# A nanobody against bacteriohemerythrin

Our target was bacteriohemerythrin from Candidatus Magnetobacterium casensis. The site was a mostly helical surface, where the target's glutamates E78, E88 and E92 accompanied nonpolar residues such as L85, F86, F90 and W117.

Target sequence: MVDIKWTDDLSVGVTSIDDQHKELIATINNLLKAIESKDAKDGVQKVVDFLRQYVETHFAMEETLMTRIKYPDDKFLEHEAQHTLFWEGFNELVEVFKKDHSSPAMINTIERALVQWFVDHICKTDKAIGVFLKRR

Starting nanobody: EVQLVESGGGLVQAGGSLGLSCSASGLIFSYYNMGWYRQAPGKQREFVARIIFGNIPLYADTVKGRFTISRDNAKNTVYLQMNSLKPEDTAVYYCSSRRTKDLEYWGQGTLVTVSS

In silico complex, binder last:
Amino acid sequence: MVDIKWTDDLSVGVTSIDDQHKELIATINNLLKAIESKDAKDGVQKVVDFLRQYVETHFAMEETLMTRIKYPDDKFLEHEAQHTLFWEGFNELVEVFKKDHSSPAMINTIERALVQWFVDHICKTDKAIGVFLKRR
Amino acid sequence: EVQLVESGGGLVQAGGSLGLSCSASGLIFSYYNMGWYRQAPGKQREFVARIIFGNIPLYADTVKGRFTISRDNAKNTVYLQMNSLKPEDTAVYYCSSRRTKDLEYWGQGTLVTVSS
Repeated sequence: MVDIKWTDDLSVGVTSIDDQHKELIATINNLLKAIESKDAKDGVQKVVDFLRQYVETHFAMEETLMTRIKYPDDKFLEHEAQHTLFWEGFNELVEVFKKDHSSPAMINTIERALVQWFVDHICKTDKAIGVFLKRR
Repeated sequence: EVQLVESGGGLVQAGGSLGLSCSASGLIFSYYNMGWYRQAPGKQREFVARIIFGNIPLYADTVKGRFTISRDNAKNTVYLQMNSLKPEDTAVYYCSSRRTKDLEYWGQGTLVTVSS
């Protein structure tokens, strides 16, 4: 089983955010394991529902933080847009999974989409919050 | 004043290839998930392909391995390369641009006809 591993390269320099990212990575790894094991689809759906709730909480915390620290408007809008794009993409992916949950190609697409998005988002967009905080 | 303009449709023989493009204006292109849908005569509009998460392609099973979606943010353009075309691919192809379920735009469509 391929896992996403936490490395210091993923740190954004804000302990509360880094801790949430570590837990999010663990949740993603549980989803990947459940999908690859091909246990009952109810088990996969439970992990999908848990990930949705966790991501919602995490994004809300980031948006609240950006408001509280008066993050620049253009950067805030770009960050919020990535959160919106995630939700629209994730919801579309879930709908496709509901229609065809047995395809190995679908499983691989879900795994790549989630891993790639979270790593890119953490490394690029969430890190910018840490950079802004250091310069204050 | 958002506009999505498809081009590249036409008549092609089965087994052939055709490239579609969709130019977007009036929006910040990188903030939208771009996609392609199609509607055959007498059928409901169906999903073909979408780029989710900014750069991850998602395909309907009926087109996987034959169609490739891509986007060029510098040109505000999304593409659909269609290979190994079948008569069943005959449809009006629509470009879509979506940020939320309530903020979605559609092009006018371009007709693709695949003959035997």

Numbering ran sequentially along each chain, without an antibody scheme. Every structure and every effect on binding came from computation, with no experiment behind it. Each mutant was built on, and compared with, the best design so far.

## 1. F53R+R98G

We began with F53R+R98G, and predicted affinity decreased. In CDR2, F53 had nestled against target F86, G89, F90, A113 and W117, while R98 in CDR3 had formed a salt bridge with target E88. The mutant could not be placed reliably, and either loss might have been responsible.

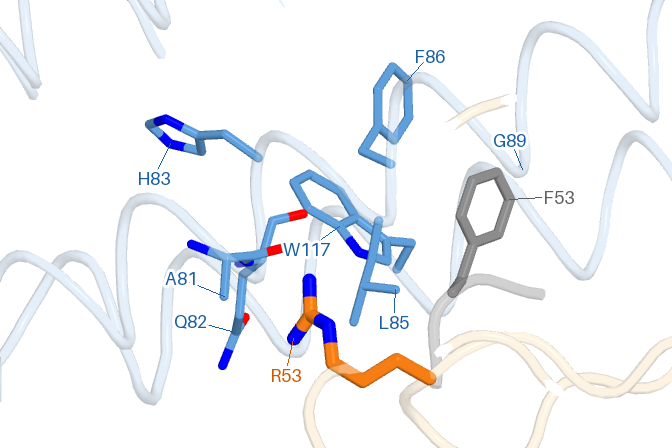
F53R overlaid on the earlier pose near target L85, F86 and W117, with the old side chain gray, the new one orange and target residues blue. Throughout, dashed lines are the polar contacts of just the one model drawn; the text goes by what most predictions agree on, which may be fewer bonds.

## 2. R99Y+T100N

The CDR3 pair R99Y+T100N outperformed the start in silico. Both original side chains had only grazed the target, whereas Y99 rested on target A81 and T84, and N100 on target E88. Closer packing plausibly helped, and we kept both replacements.

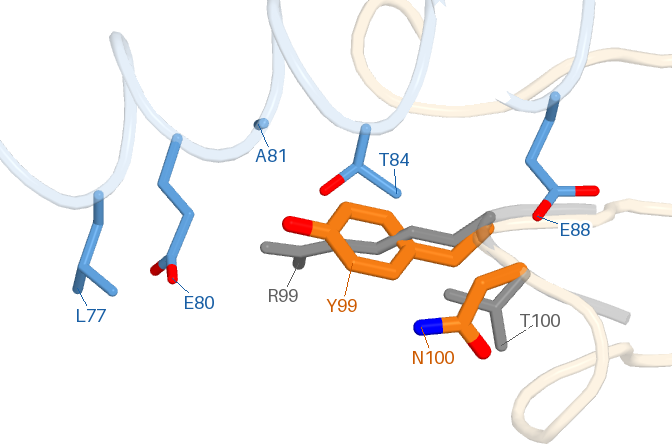
R99Y+T100N with target A81, T84 and E88.

## 3. G54N

The calculation favored G54N, in CDR2, and it was carried forward. Neither residue touched the target consistently, and the binder's I52 and F53 lost contact with target L93. The contacts therefore left the gain unexplained.

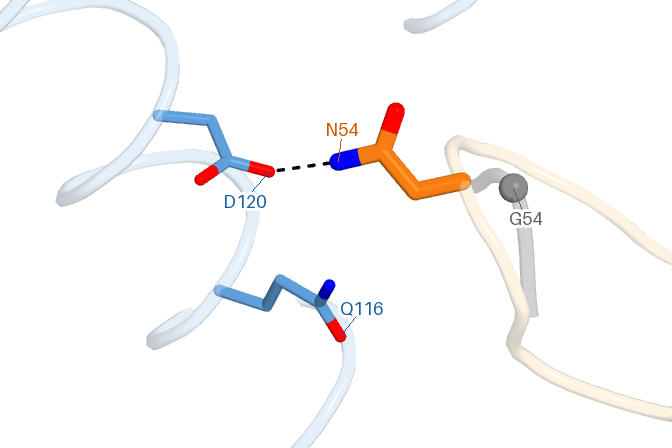
G54N with target Q116 and D120.

## 4. I52L+F53Y

With I52L+F53Y, both in CDR2, predicted binding was much weaker. I52 had lain over target G89, beside F53 on the nonpolar patch. No dependable pose emerged; altered branching or the added hydroxyl may have spoiled a close fit.

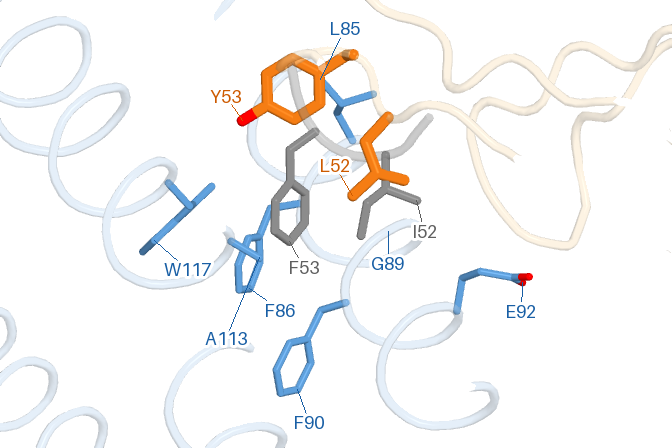
I52L+F53Y overlaid on the earlier pose near target F86, G89 and W117.

## 5. S30R+R50P

Next came S30R+R50P, and predicted affinity increased. In CDR1, S30 had merely brushed target L85, but R30 made a salt bridge with target E78. In CDR2, P50 still touched target E92, though without arginine's salt bridge.

The binder also gained hydrogen bonds from Y31 to target E78 and from Y37 to target E92, plus packing of F47 on target V96. These gains may have outweighed the lost charge pair. Both replacements stayed.

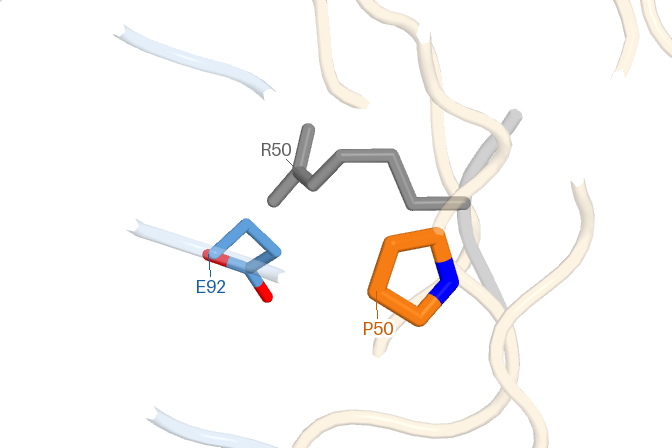
R50P with target E92.

## 6. N33S

N33S, in CDR1, underperformed in silico. N33 had packed against target L85 and hydrogen-bonded to its backbone, which the shorter serine scarcely reached. The binder's Y31 also lost its hydrogen bond to target E78. New CDR2 contacts with target L93 and L114 apparently did not compensate.

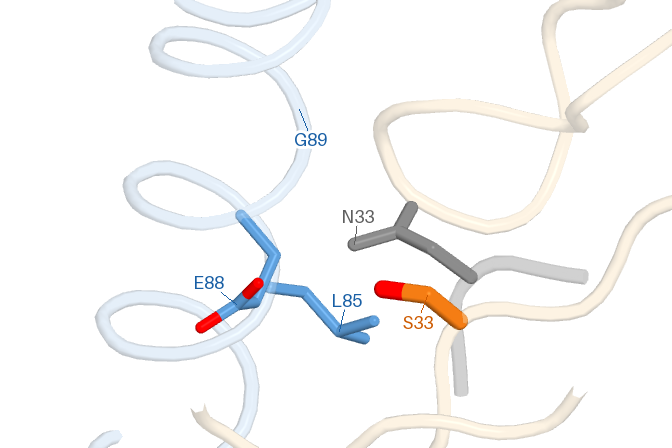
N33S with target L85, E88 and G89.

## 7. R30S+Y99R

R30S+Y99R was strongly disfavored by the calculation. Serine in CDR1 gave up the salt bridge to target E78, and neighboring Y31 lost its hold on that glutamate too. In CDR3, R99 still lay against target T84, and R98 gained a salt bridge with target E92. The losses at target E78 were a likely contributor, though neither replacement was isolated.

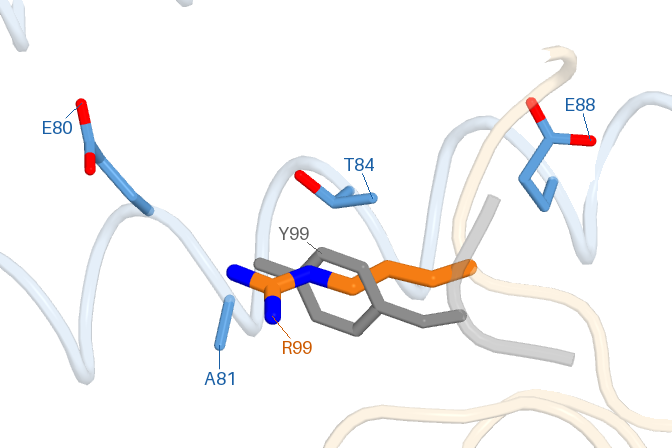
Y99R with target A81, T84 and E88.

## 8. N33S+N55D

For N33S+N55D, predicted binding was stronger, and we kept the pair. Serine again lost the hydrogen bond to the backbone of target L85, but the binder's F53 now packed on that leucine. In CDR2, N55 had skimmed target Q116, and D55 had no lasting contact. Some contacts of the binder's Y37 and F47 disappeared.

Since N33S alone had underperformed, N55D seemed to make the difference, at least alongside serine. The contacts did not show how.

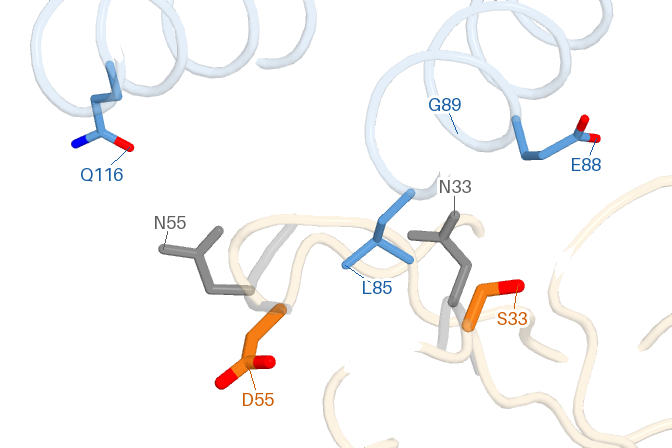
N33S+N55D with target L85 and Q116.

## 9. Y99R+N100T

Y99R+N100T restored the starting CDR3, and predicted affinity decreased. Packing against target T84 and E88 gave way to glancing contact. This mirrored mutant 2 and suggested that fit mattered more here than another positive charge.

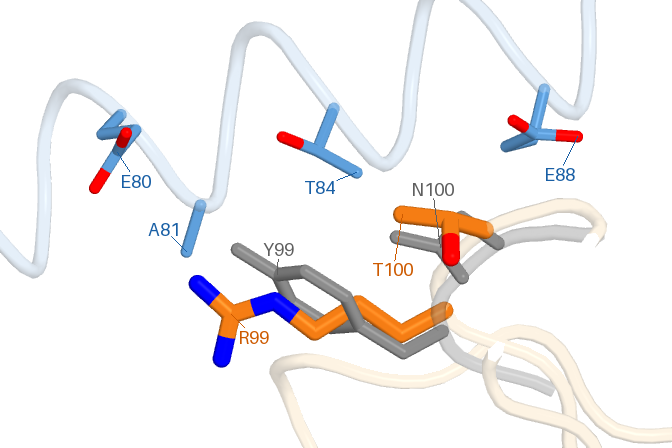
Y99R+N100T with target T84 and E88.

## 10. Y31W+Y32I

In CDR1, Y31W+Y32I underperformed badly in silico. Y31 had hydrogen-bonded to target E78 and leaned on target A81, while Y32 had hardly met target L85. The pose became uncertain. Tryptophan's extra bulk and missing hydroxyl offered one explanation, but Y32 could also have been supporting the loop.

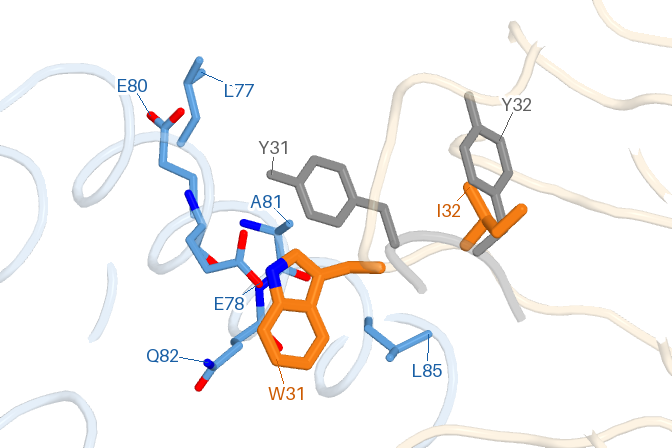
Y31W+Y32I overlaid on the earlier pose near target E78, A81 and L85.

## 11. F53Y+Y99H

The calculation disfavored F53Y+Y99H. In CDR2, Y53 kept most of phenylalanine's partners and hydrogen-bonded to the backbone of target A113, but lost target F90. In CDR3, H99 still rested on target T84. Burying a hydroxyl may have cost more than the new bond repaid, or the smaller histidine may have packed less well.

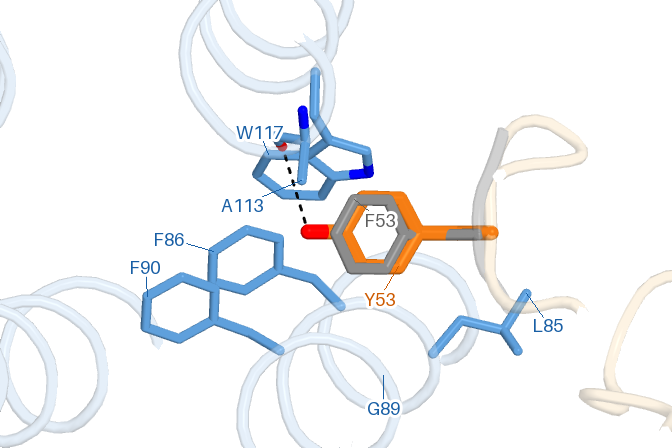
F53Y with target F90, A113 and W117.

## 12. F53Y+N54S

Predicted affinity decreased sharply with F53Y+N54S, both in CDR2. Y53 lost target L85 and F90, while position 54 traded faint contact with target Q116 and W117 for faint contact with target L85. The binder's D55 gained a hydrogen bond to target Q116, evidently not enough. Tyrosine again looked a poorer fit, although serine might have shared the blame.

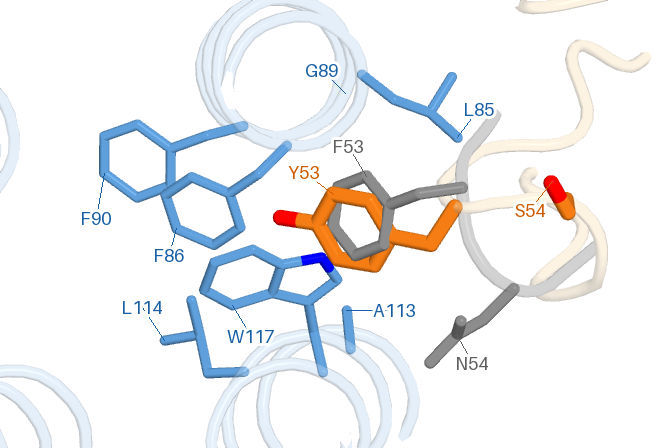
F53Y+N54S with target L85, F90 and W117.

## 13. F53K

F53K on its own made predicted binding far weaker and left no trustworthy pose. This isolated the importance of that CDR2 position. A flexible, charged lysine was presumably ill-suited to the target's nonpolar patch around F86, F90 and W117.

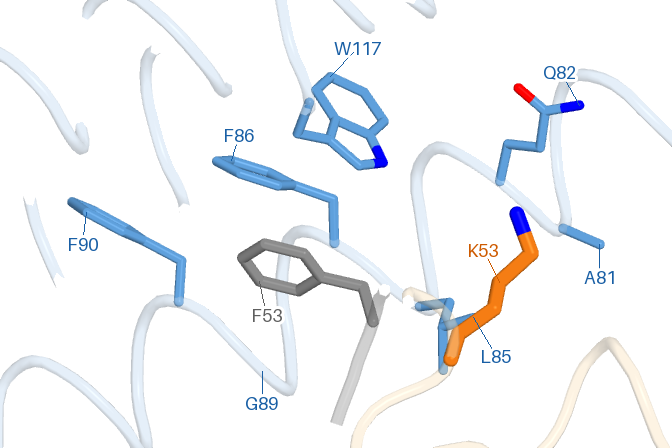
F53K overlaid on the earlier pose near target F86, F90 and W117.

## 14. Y31I+Y99S

Y31I+Y99S was heavily disfavored by the calculation. It removed the CDR1 tyrosine at target E78 and A81, and the CDR3 tyrosine at target T84. Isoleucine could not supply the side-chain hydrogen bond, and serine offered little packing surface. With no convincing pose, both explanations remained inferences.

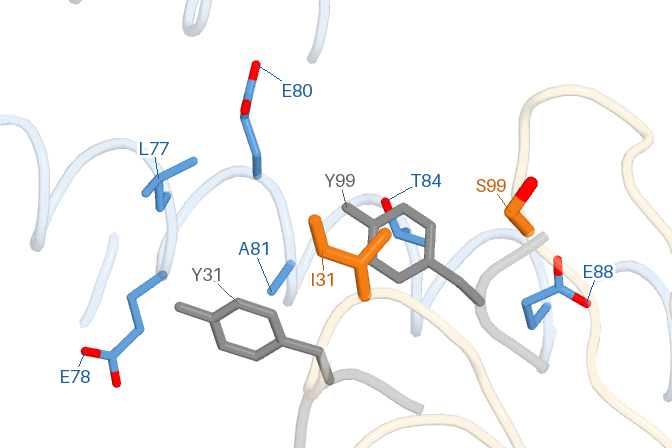
Y31I+Y99S with target E78, A81 and T84.

## 15. I56V

I56V, in CDR2, left predicted affinity essentially unchanged. I56 had touched target A113, and the shorter valine only brushed target T109 and A113. That contact seemed to contribute little, and isoleucine stayed.

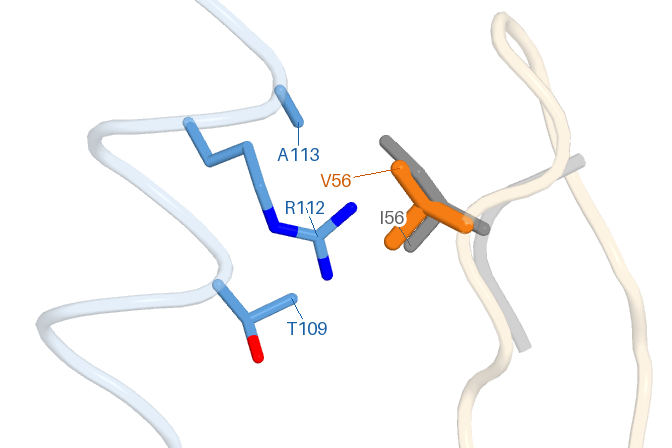
I56V with target T109, R112 and A113.

## 16. F53V+Y99H

F53V+Y99H greatly underperformed in silico, and its pose was unresolved. Mutant 11 had carried the same CDR3 histidine with a milder penalty, which pointed to valine in CDR2. Though nonpolar, it was probably too small to span the target's patch from L85 to W117.

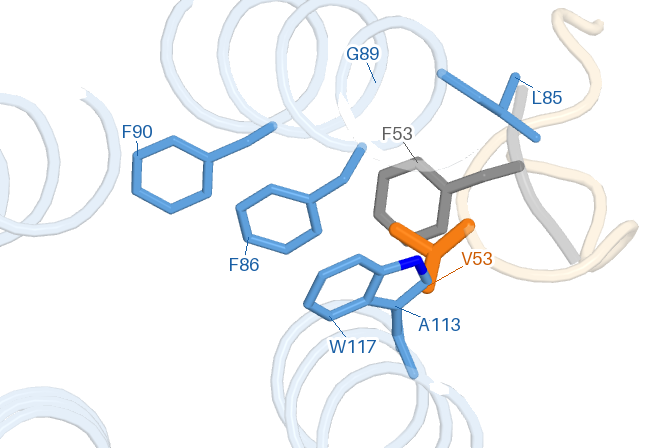
F53V overlaid on the earlier pose near target L85, F86 and W117.

## What the target wanted

The best design overall was mutant 8, carrying S30R+N33S+R50P+G54N+N55D+R99Y+T100N. Its predicted binding was far stronger than the start's, with moderate confidence in the modelled interface.

Final nanobody: EVQLVESGGGLVQAGGSLGLSCSASGLIFRYYSMGWYRQAPGKQREFVAPIIFNDIPLYADTVKGRFTISRDNAKNTVYLQMNSLKPEDTAVYYCSSRYNKDLEYWGQGTLVTVSS

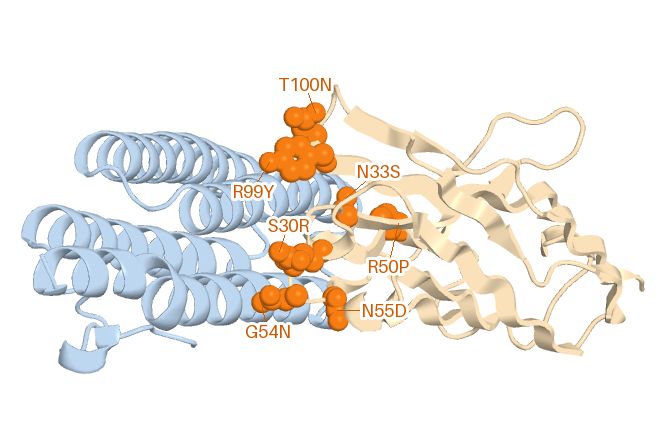
The final complex, with the target pale blue, the binder pale orange and side chains differing from the start as orange spheres.

Above all, the predictions favored phenylalanine at binder position 53, covering the target's nonpolar patch from L85 to W117. Every mutant with a charged, smaller or hydroxyl-bearing residue there was disfavored, although only lysine was tested alone.

Around that anchor, they favored polar partners for the target's glutamates: R30 and Y31 for target E78, and R98 for target E88. They also favored the packing of Y99 and N100 against target T84 and E88. Salt bridges were not all indispensable, since the one to target E92 was lost in a favored mutant. The binder's N54 and D55 were favored without a clear contact explanation, and position 56 tolerated valine.

The calculations argued against disturbing F53, giving up the contacts with target E78, or replacing the tyrosines at binder positions 31 and 99, though those tyrosines were only ever changed alongside another residue.